A methionine in a loop stands out on the patch of bacterial DNA-entry nuclease considered here, a surface where loops, strands and helices meet. The binder is a 124-residue nanobody, whose three binding loops are called CDR1, CDR2 and CDR3.

Target sequence: MTIPSNRYPETSKHIQDAQKAGHPDTLTIDRSGAKLRRKDSLGGLNKVPGKDLDEYPPAMFKEGGMGASVRPVSPSDNRGAGAYLGNKLRNYPDGTTVRLK

Starting nanobody: DVQLVESGGGLVQPGGSLRLSCAASGFTFSNYTMGWFRQAPGKEREFIGAISGSGGRTYYAVSEKGRFTISRDNSKNTLYLQMNSLRPEDTAVYYCAASYTFTYRGFSKTVDYWGQGTLVTVSS

All structures and binding outcomes here are computed predictions, untested by experiment. Residues are numbered sequentially along each chain, with no antibody numbering scheme. Each design is compared with the parent sequence, meaning the best so far, and its substitutions carry forward only if it improves on that parent.

Is the Gly106Tyr design predicted to bind worse than the parent sequence?

Result: Yes, worse. Gly106 in CDR3 only grazes the target's Ala21, and with tyrosine there the nanobody has no reliable placement. The loop, as it stands, may not accommodate a large ring.

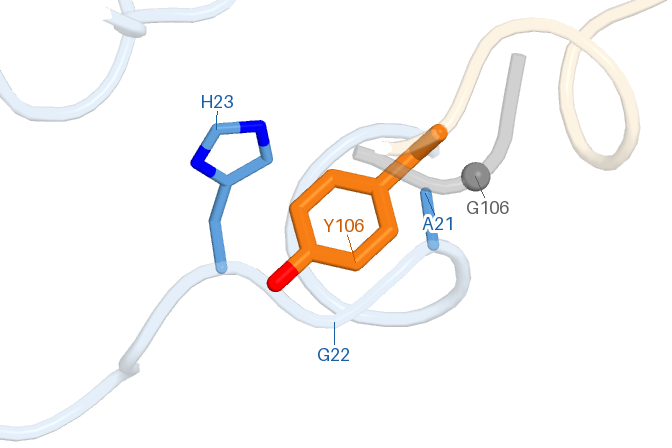
Gly106Tyr, with the old residue in gray, the new side chain in orange and target Ala21, Gly22 and His23 in blue. Only one of the repeated predictions is pictured each time, with dashes for its possible hydrogen bonds; the description keeps to bonds found in a majority of the models.

Is there any binding benefit from Arg57Lys?

Result: Yes, a predicted benefit. Arg57 in CDR2 hydrogen-bonds to the target backbone at Asp40, Ser41 and Gly43. Lysine keeps those bonds, while its packing shifts from target Gly43, Leu45 and Met66 to Gly44 and Leu45. Its compact charged tip may fit the backbone carbonyls more neatly. Lys57 joins the parent sequence.

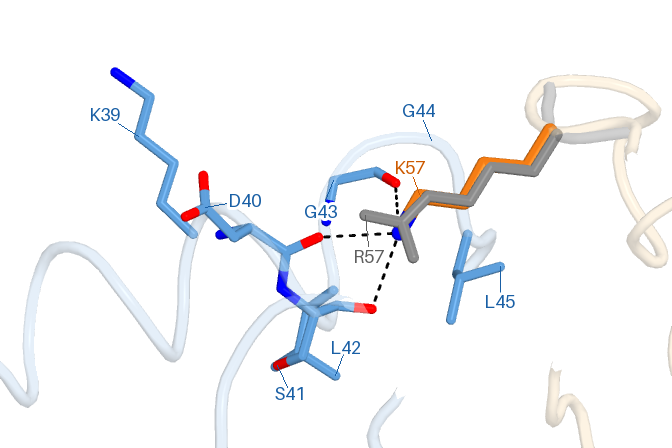
Arg57Lys beside the target stretch from Lys39 to Leu45.

Does Asn31Leu raise, lower or preserve predicted binding?

Result: It lowers it sharply. Asn31 in CDR1 rests against the target's Val48. Leucine would seem a natural partner for valine, yet no dependable complex emerges, suggesting that the smaller, polar amide suits this loop better.

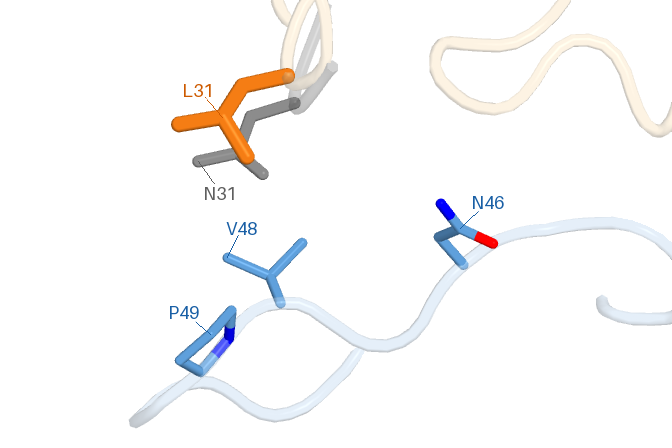
Asn31Leu near target Asn46, Val48 and Pro49.

With Lys57 in place, is Gly106Tyr expected to bind worse than the parent sequence?

Result: Yes, far worse. Glycine's faint contact with target Ala21 again gives way to an uncertain placement, so the lysine does not make this substitution tolerable.

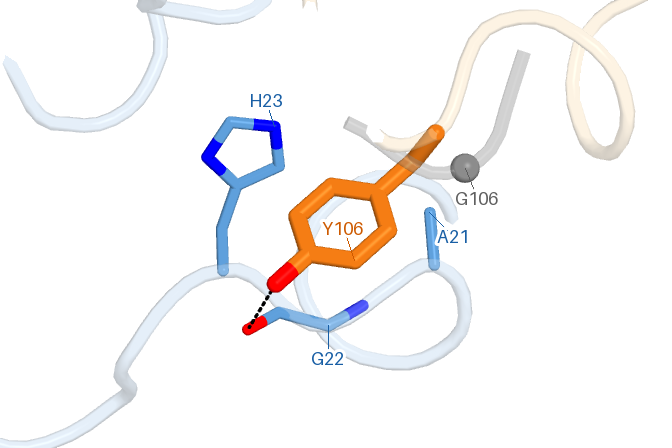
Gly106Tyr beside target Ala21, Gly22 and His23.

Does binding gain anything from Gly56Ser+Tyr100Trp+Thr101Gln?

Result: Nothing, the set is a large predicted liability. In the parent sequence, Gly56 in CDR2 brushes target Gly44, while in CDR3 Tyr100 lies against target Pro72 and Thr101 hydrogen-bonds to target Arg71. The new design cannot be placed with confidence. Larger side chains may disturb these contacts, but no single substitution can be blamed.

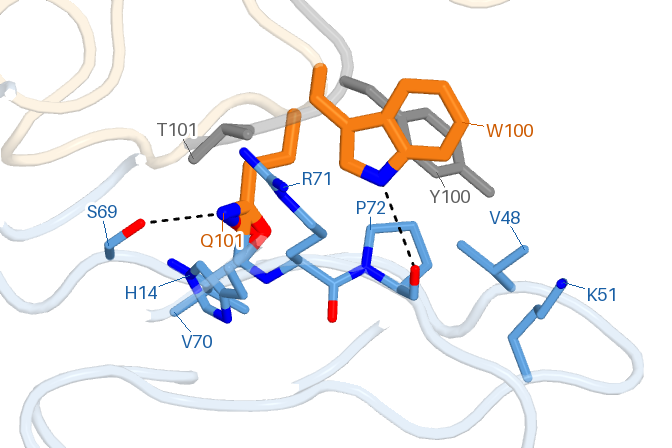
Tyr100Trp+Thr101Gln with nearby target residues, including Val70, Arg71 and Pro72.

Is modelled binding raised, lowered or preserved by Tyr32Leu?

Result: Greatly lowered. Tyr32 in CDR1 has no lasting contact with the target, yet leucine leaves the binding arrangement unresolved. The contacts do not explain this, though the ring may support the nanobody's own loops.

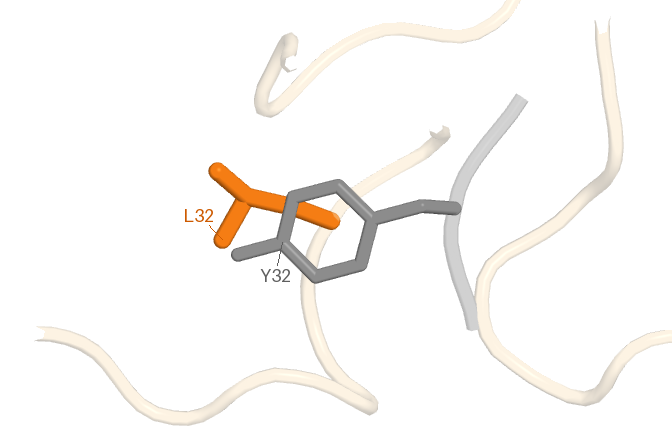
Tyr32Leu, with no target residue close enough to draw.

Is Tyr104Arg predicted to bind less well than the parent sequence?

Result: No, it is better. Tyr104 in CDR3 packs against target Met66 and Gly67, whereas arginine only skims Met66. Reduced contact does not account for the gain, although a flexible, charged side chain may sit more comfortably in the surrounding water. Arg104 is kept.

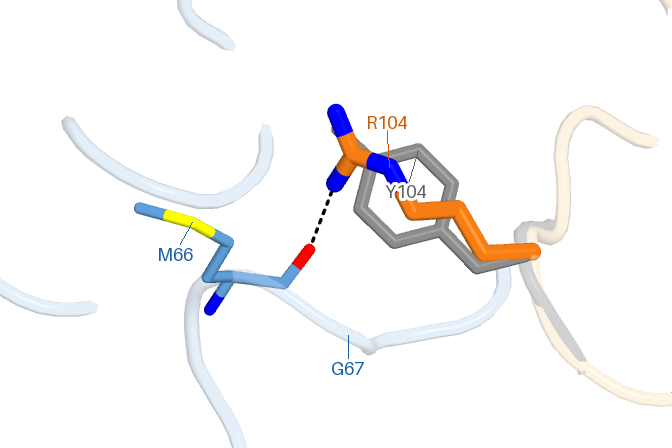
Tyr104Arg next to target Met66 and Gly67.

Does Phe102Tyr bring any binding benefit?

Result: None, it is a severe predicted liability. Phe102 in CDR3 presses on target Leu45 and pairs backbone to backbone with Val70 in a target strand. Tyrosine adds only a hydroxyl, but no trustworthy complex remains. That polar group probably lacks room or a partner beside the leucine.

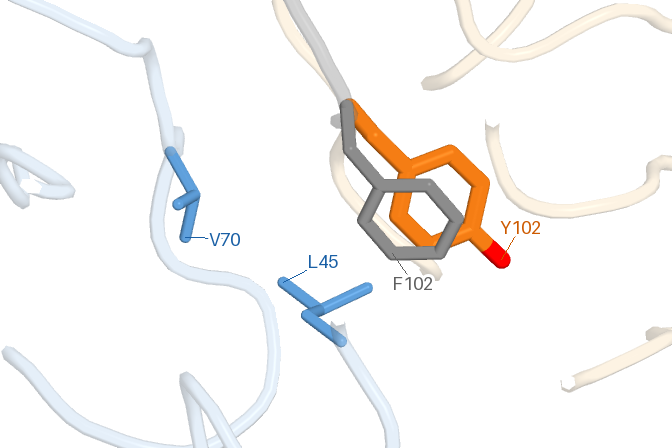
Phe102Tyr with target Leu45 and Val70.

Does Gly56Arg+Gly106Tyr+Thr110Phe raise, lower or preserve predicted binding?

Result: It raises it, and all three substitutions carry forward. In CDR3, Gly106 and Thr110 scarcely reach target Ala21. Their replacements cover more of the target: Tyr106 lies against Ala21, Gly22 and His23 and hydrogen-bonds to the Gly22 backbone, while Phe110 rests on the helix at Asp17, Ala18 and Ala21. Arg56 in CDR2, like glycine, merely brushes target Gly44.

Elsewhere, Arg104 settles onto target Met66, Thr103 loses its hydrogen bond to target His23, and Arg105 lets go of target Gly22. Since Gly106Tyr alone is harmful, its fit seems to depend on its companions, plausibly the neighboring Phe110 ring, though no design isolates that effect.

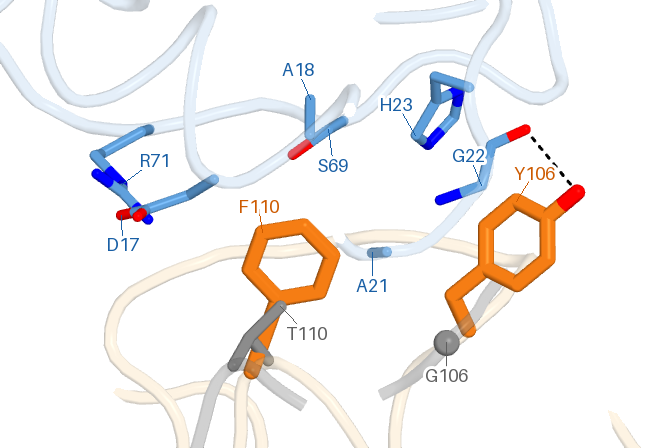
Gly106Tyr+Thr110Phe with target residues including Asp17, Ala18, Ala21, Gly22 and His23.

Is Lys57Arg+Thr101Ile+Arg105Tyr a weaker predicted binder than the parent sequence?

Result: Yes, much weaker, with no settled placement. It undoes the earlier lysine substitution in CDR2, which bonds to the target backbone at Asp40 and Gly43. In CDR3, isoleucine lacks the hydroxyl that Thr101 offers target Arg71, and tyrosine replaces an arginine that hardly meets target His23. Any of these could contribute.

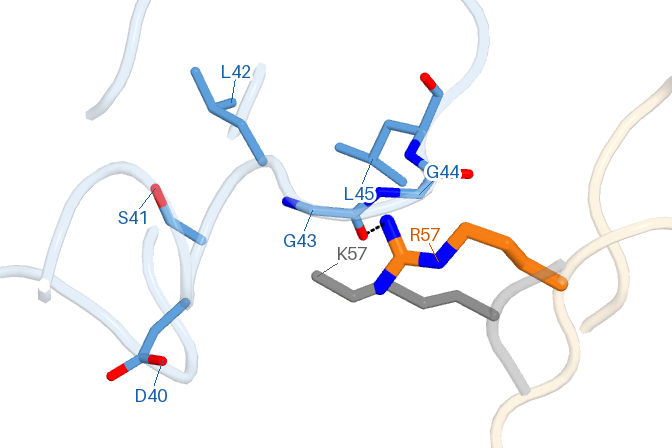
Lys57Arg beside the target stretch from Asp40 to Leu45.

Is there any binding advantage in Ser30Thr+Ser52Leu+Tyr106Arg?

Result: None, predicted binding falls steeply. In the parent sequence, the Ser30 backbone in CDR1 bonds to target Asn46, Ser52 in CDR2 grazes target Gly44 and Leu45, and Tyr106 covers target Ala21 through His23. The new design finds no reliable fit. Losing the ring or crowding position 52 could be responsible, but the effects cannot be separated.

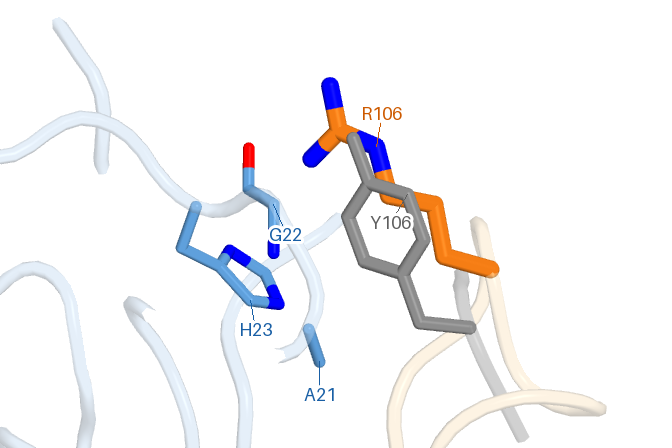
Tyr106Arg near target Ala21, Gly22 and His23.

On the current parent sequence, does Tyr32Leu raise, lower or preserve computed binding?

Result: It lowers it greatly again. Neither side chain steadily touches the target, but the nanobody's Ser54 loses its packing and backbone hydrogen bond with target Asn46. This hints at an indirect effect passing from CDR1 to CDR2.

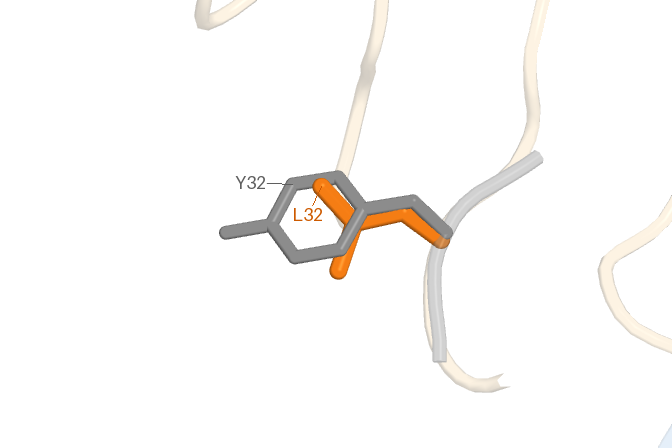
Tyr32Leu, with the target too distant to appear.

Is Phe29Glu expected to bind worse than the parent sequence?

Result: Yes, far worse. Phe29 in CDR1 makes no persistent target contact. Glutamate lightly touches target Val48 and Pro49, and the Ser54 backbone bond to target Asn46 disappears. This phenylalanine commonly tucks into a nanobody's core, so a charge here may unsettle the loop.

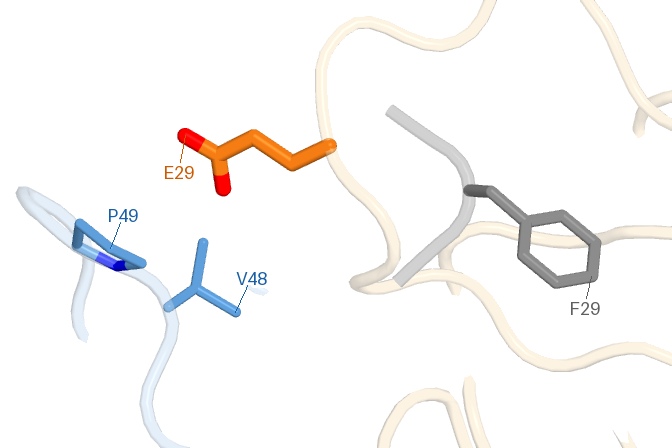
Phe29Glu near target Val48 and Pro49, with the old binder laid onto the new pose.

Does binding benefit from Thr103Met?

Result: No, it is a major predicted liability. Thr103 in CDR3 sits against Ser69 in a target strand, and methionine leaves the complex poorly defined. The longer side chain may not fit where the chains run so close.

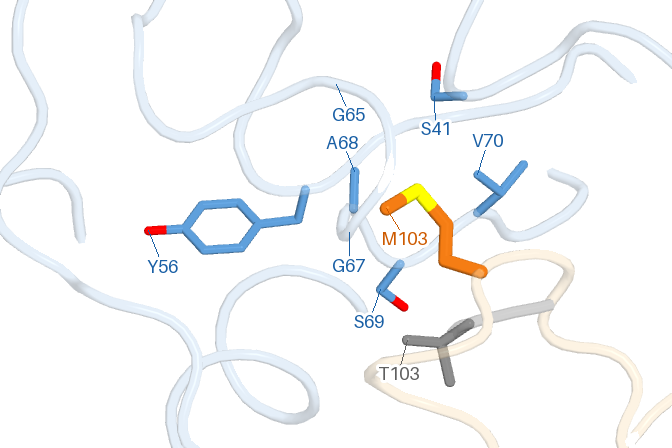
Thr103Met laid onto the earlier design's pose, near target residues including Gly67, Ala68 and Ser69.

Is predicted binding raised, lowered or preserved by Asn31Met?

Result: Lowered. Asparagine's packing against target Val48 dwindles to a glancing touch with methionine, and the Ser54 backbone bond to target Asn46 is lost. As with leucine, a greasier side chain appears to offer CDR1 no advantage.

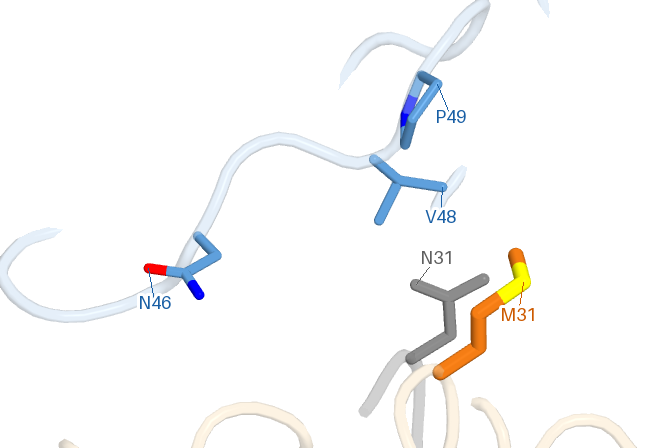
Asn31Met with target Asn46, Val48 and Pro49.

Is Thr103Leu modelled as a poorer binder than the parent sequence?

Result: Yes, far poorer. Threonine's contact with target Ser69 gives way to an uncertain placement. Leucine and methionine both add bulk and remove a hydroxyl, so size, polarity or both may matter.

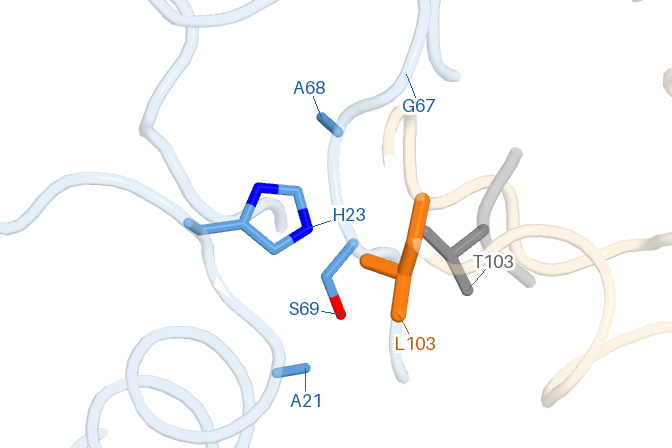
Thr103Leu among target Ala21, His23, Gly67, Ala68 and Ser69.

Is there any binding benefit from Ser54Asn?

Result: Yes, a large predicted benefit, and Asn54 is kept. Like serine, this CDR2 asparagine hydrogen-bonds to the target's Gly44 backbone and packs against its Asn46. Position 54 no longer bonds to Asn46 through its backbone, although the neighboring Gly53 does. The amide may fit this target loop better, but such similar contacts leave the size of the gain unexplained.

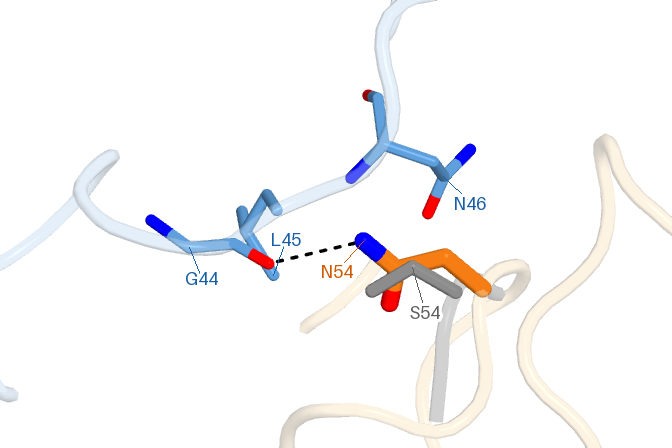
Ser54Asn beside target Gly44, Leu45 and Asn46.

With Asn54 in place, does Asn31Leu raise, lower or preserve predicted binding?

Result: It lowers it. Leucine rests on target Val48 just as asparagine does, so that contact does not explain the loss. The amide may help through loop shape or contact with water.

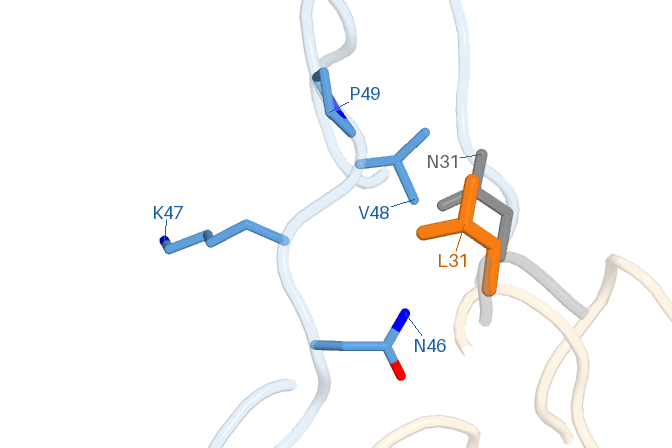
Asn31Leu alongside target Asn46, Lys47, Val48 and Pro49.

Which design is best overall?

It is Ser54Asn+Gly56Arg+Arg57Lys+Tyr104Arg+Gly106Tyr+Thr110Phe, which has a confidently modelled interface and is predicted to bind far better than the starting nanobody.

Its sequence: DVQLVESGGGLVQPGGSLRLSCAASGFTFSNYTMGWFRQAPGKEREFIGAISGNGRKTYYAVSEKGRFTISRDNSKNTLYLQMNSLRPEDTAVYYCAASYTFTRRYFSKFVDYWGQGTLVTVSS

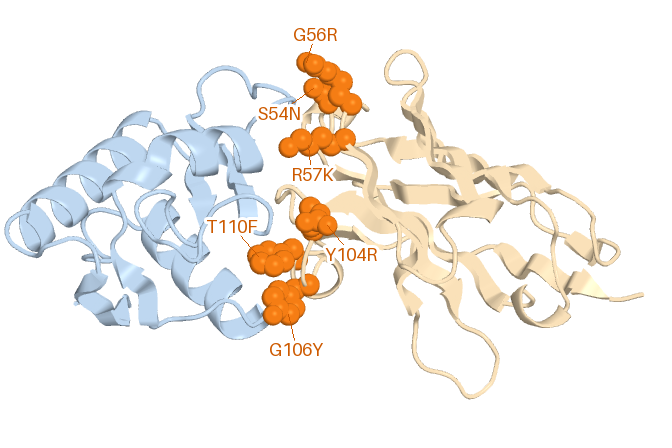
The whole final complex, with the target in pale blue, the binder in pale orange and side chains that differ from the start as orange spheres.

What does this target want from a binder?

Along the target's strands, the predictions favor a closely fitted CDR3: Tyr100 against target Pro72, the Thr101 hydroxyl at target Arg71, a small Thr103 at target Ser69, and a nonpolar Phe102 that meets target Leu45 while pairing with the Val70 backbone. Around target Ala21 they favor aromatic rings at binder positions 106 and 110, a pairing seen only alongside Arg56. Beside target Met66, they prefer arginine to tyrosine at position 104.

For the target stretch from Asp40 to Asn46, they favor hydrogen-bond donors that reach its backbone, namely the binder's Asn54 and Lys57. In CDR1 they favor keeping Asn31, along with Phe29 and Tyr32, which seem to matter without steadily touching the target. They disfavor larger hydrophobic side chains at binder positions 31 and 103, a hydroxyl on the ring at 102, and Tyr106 introduced alone.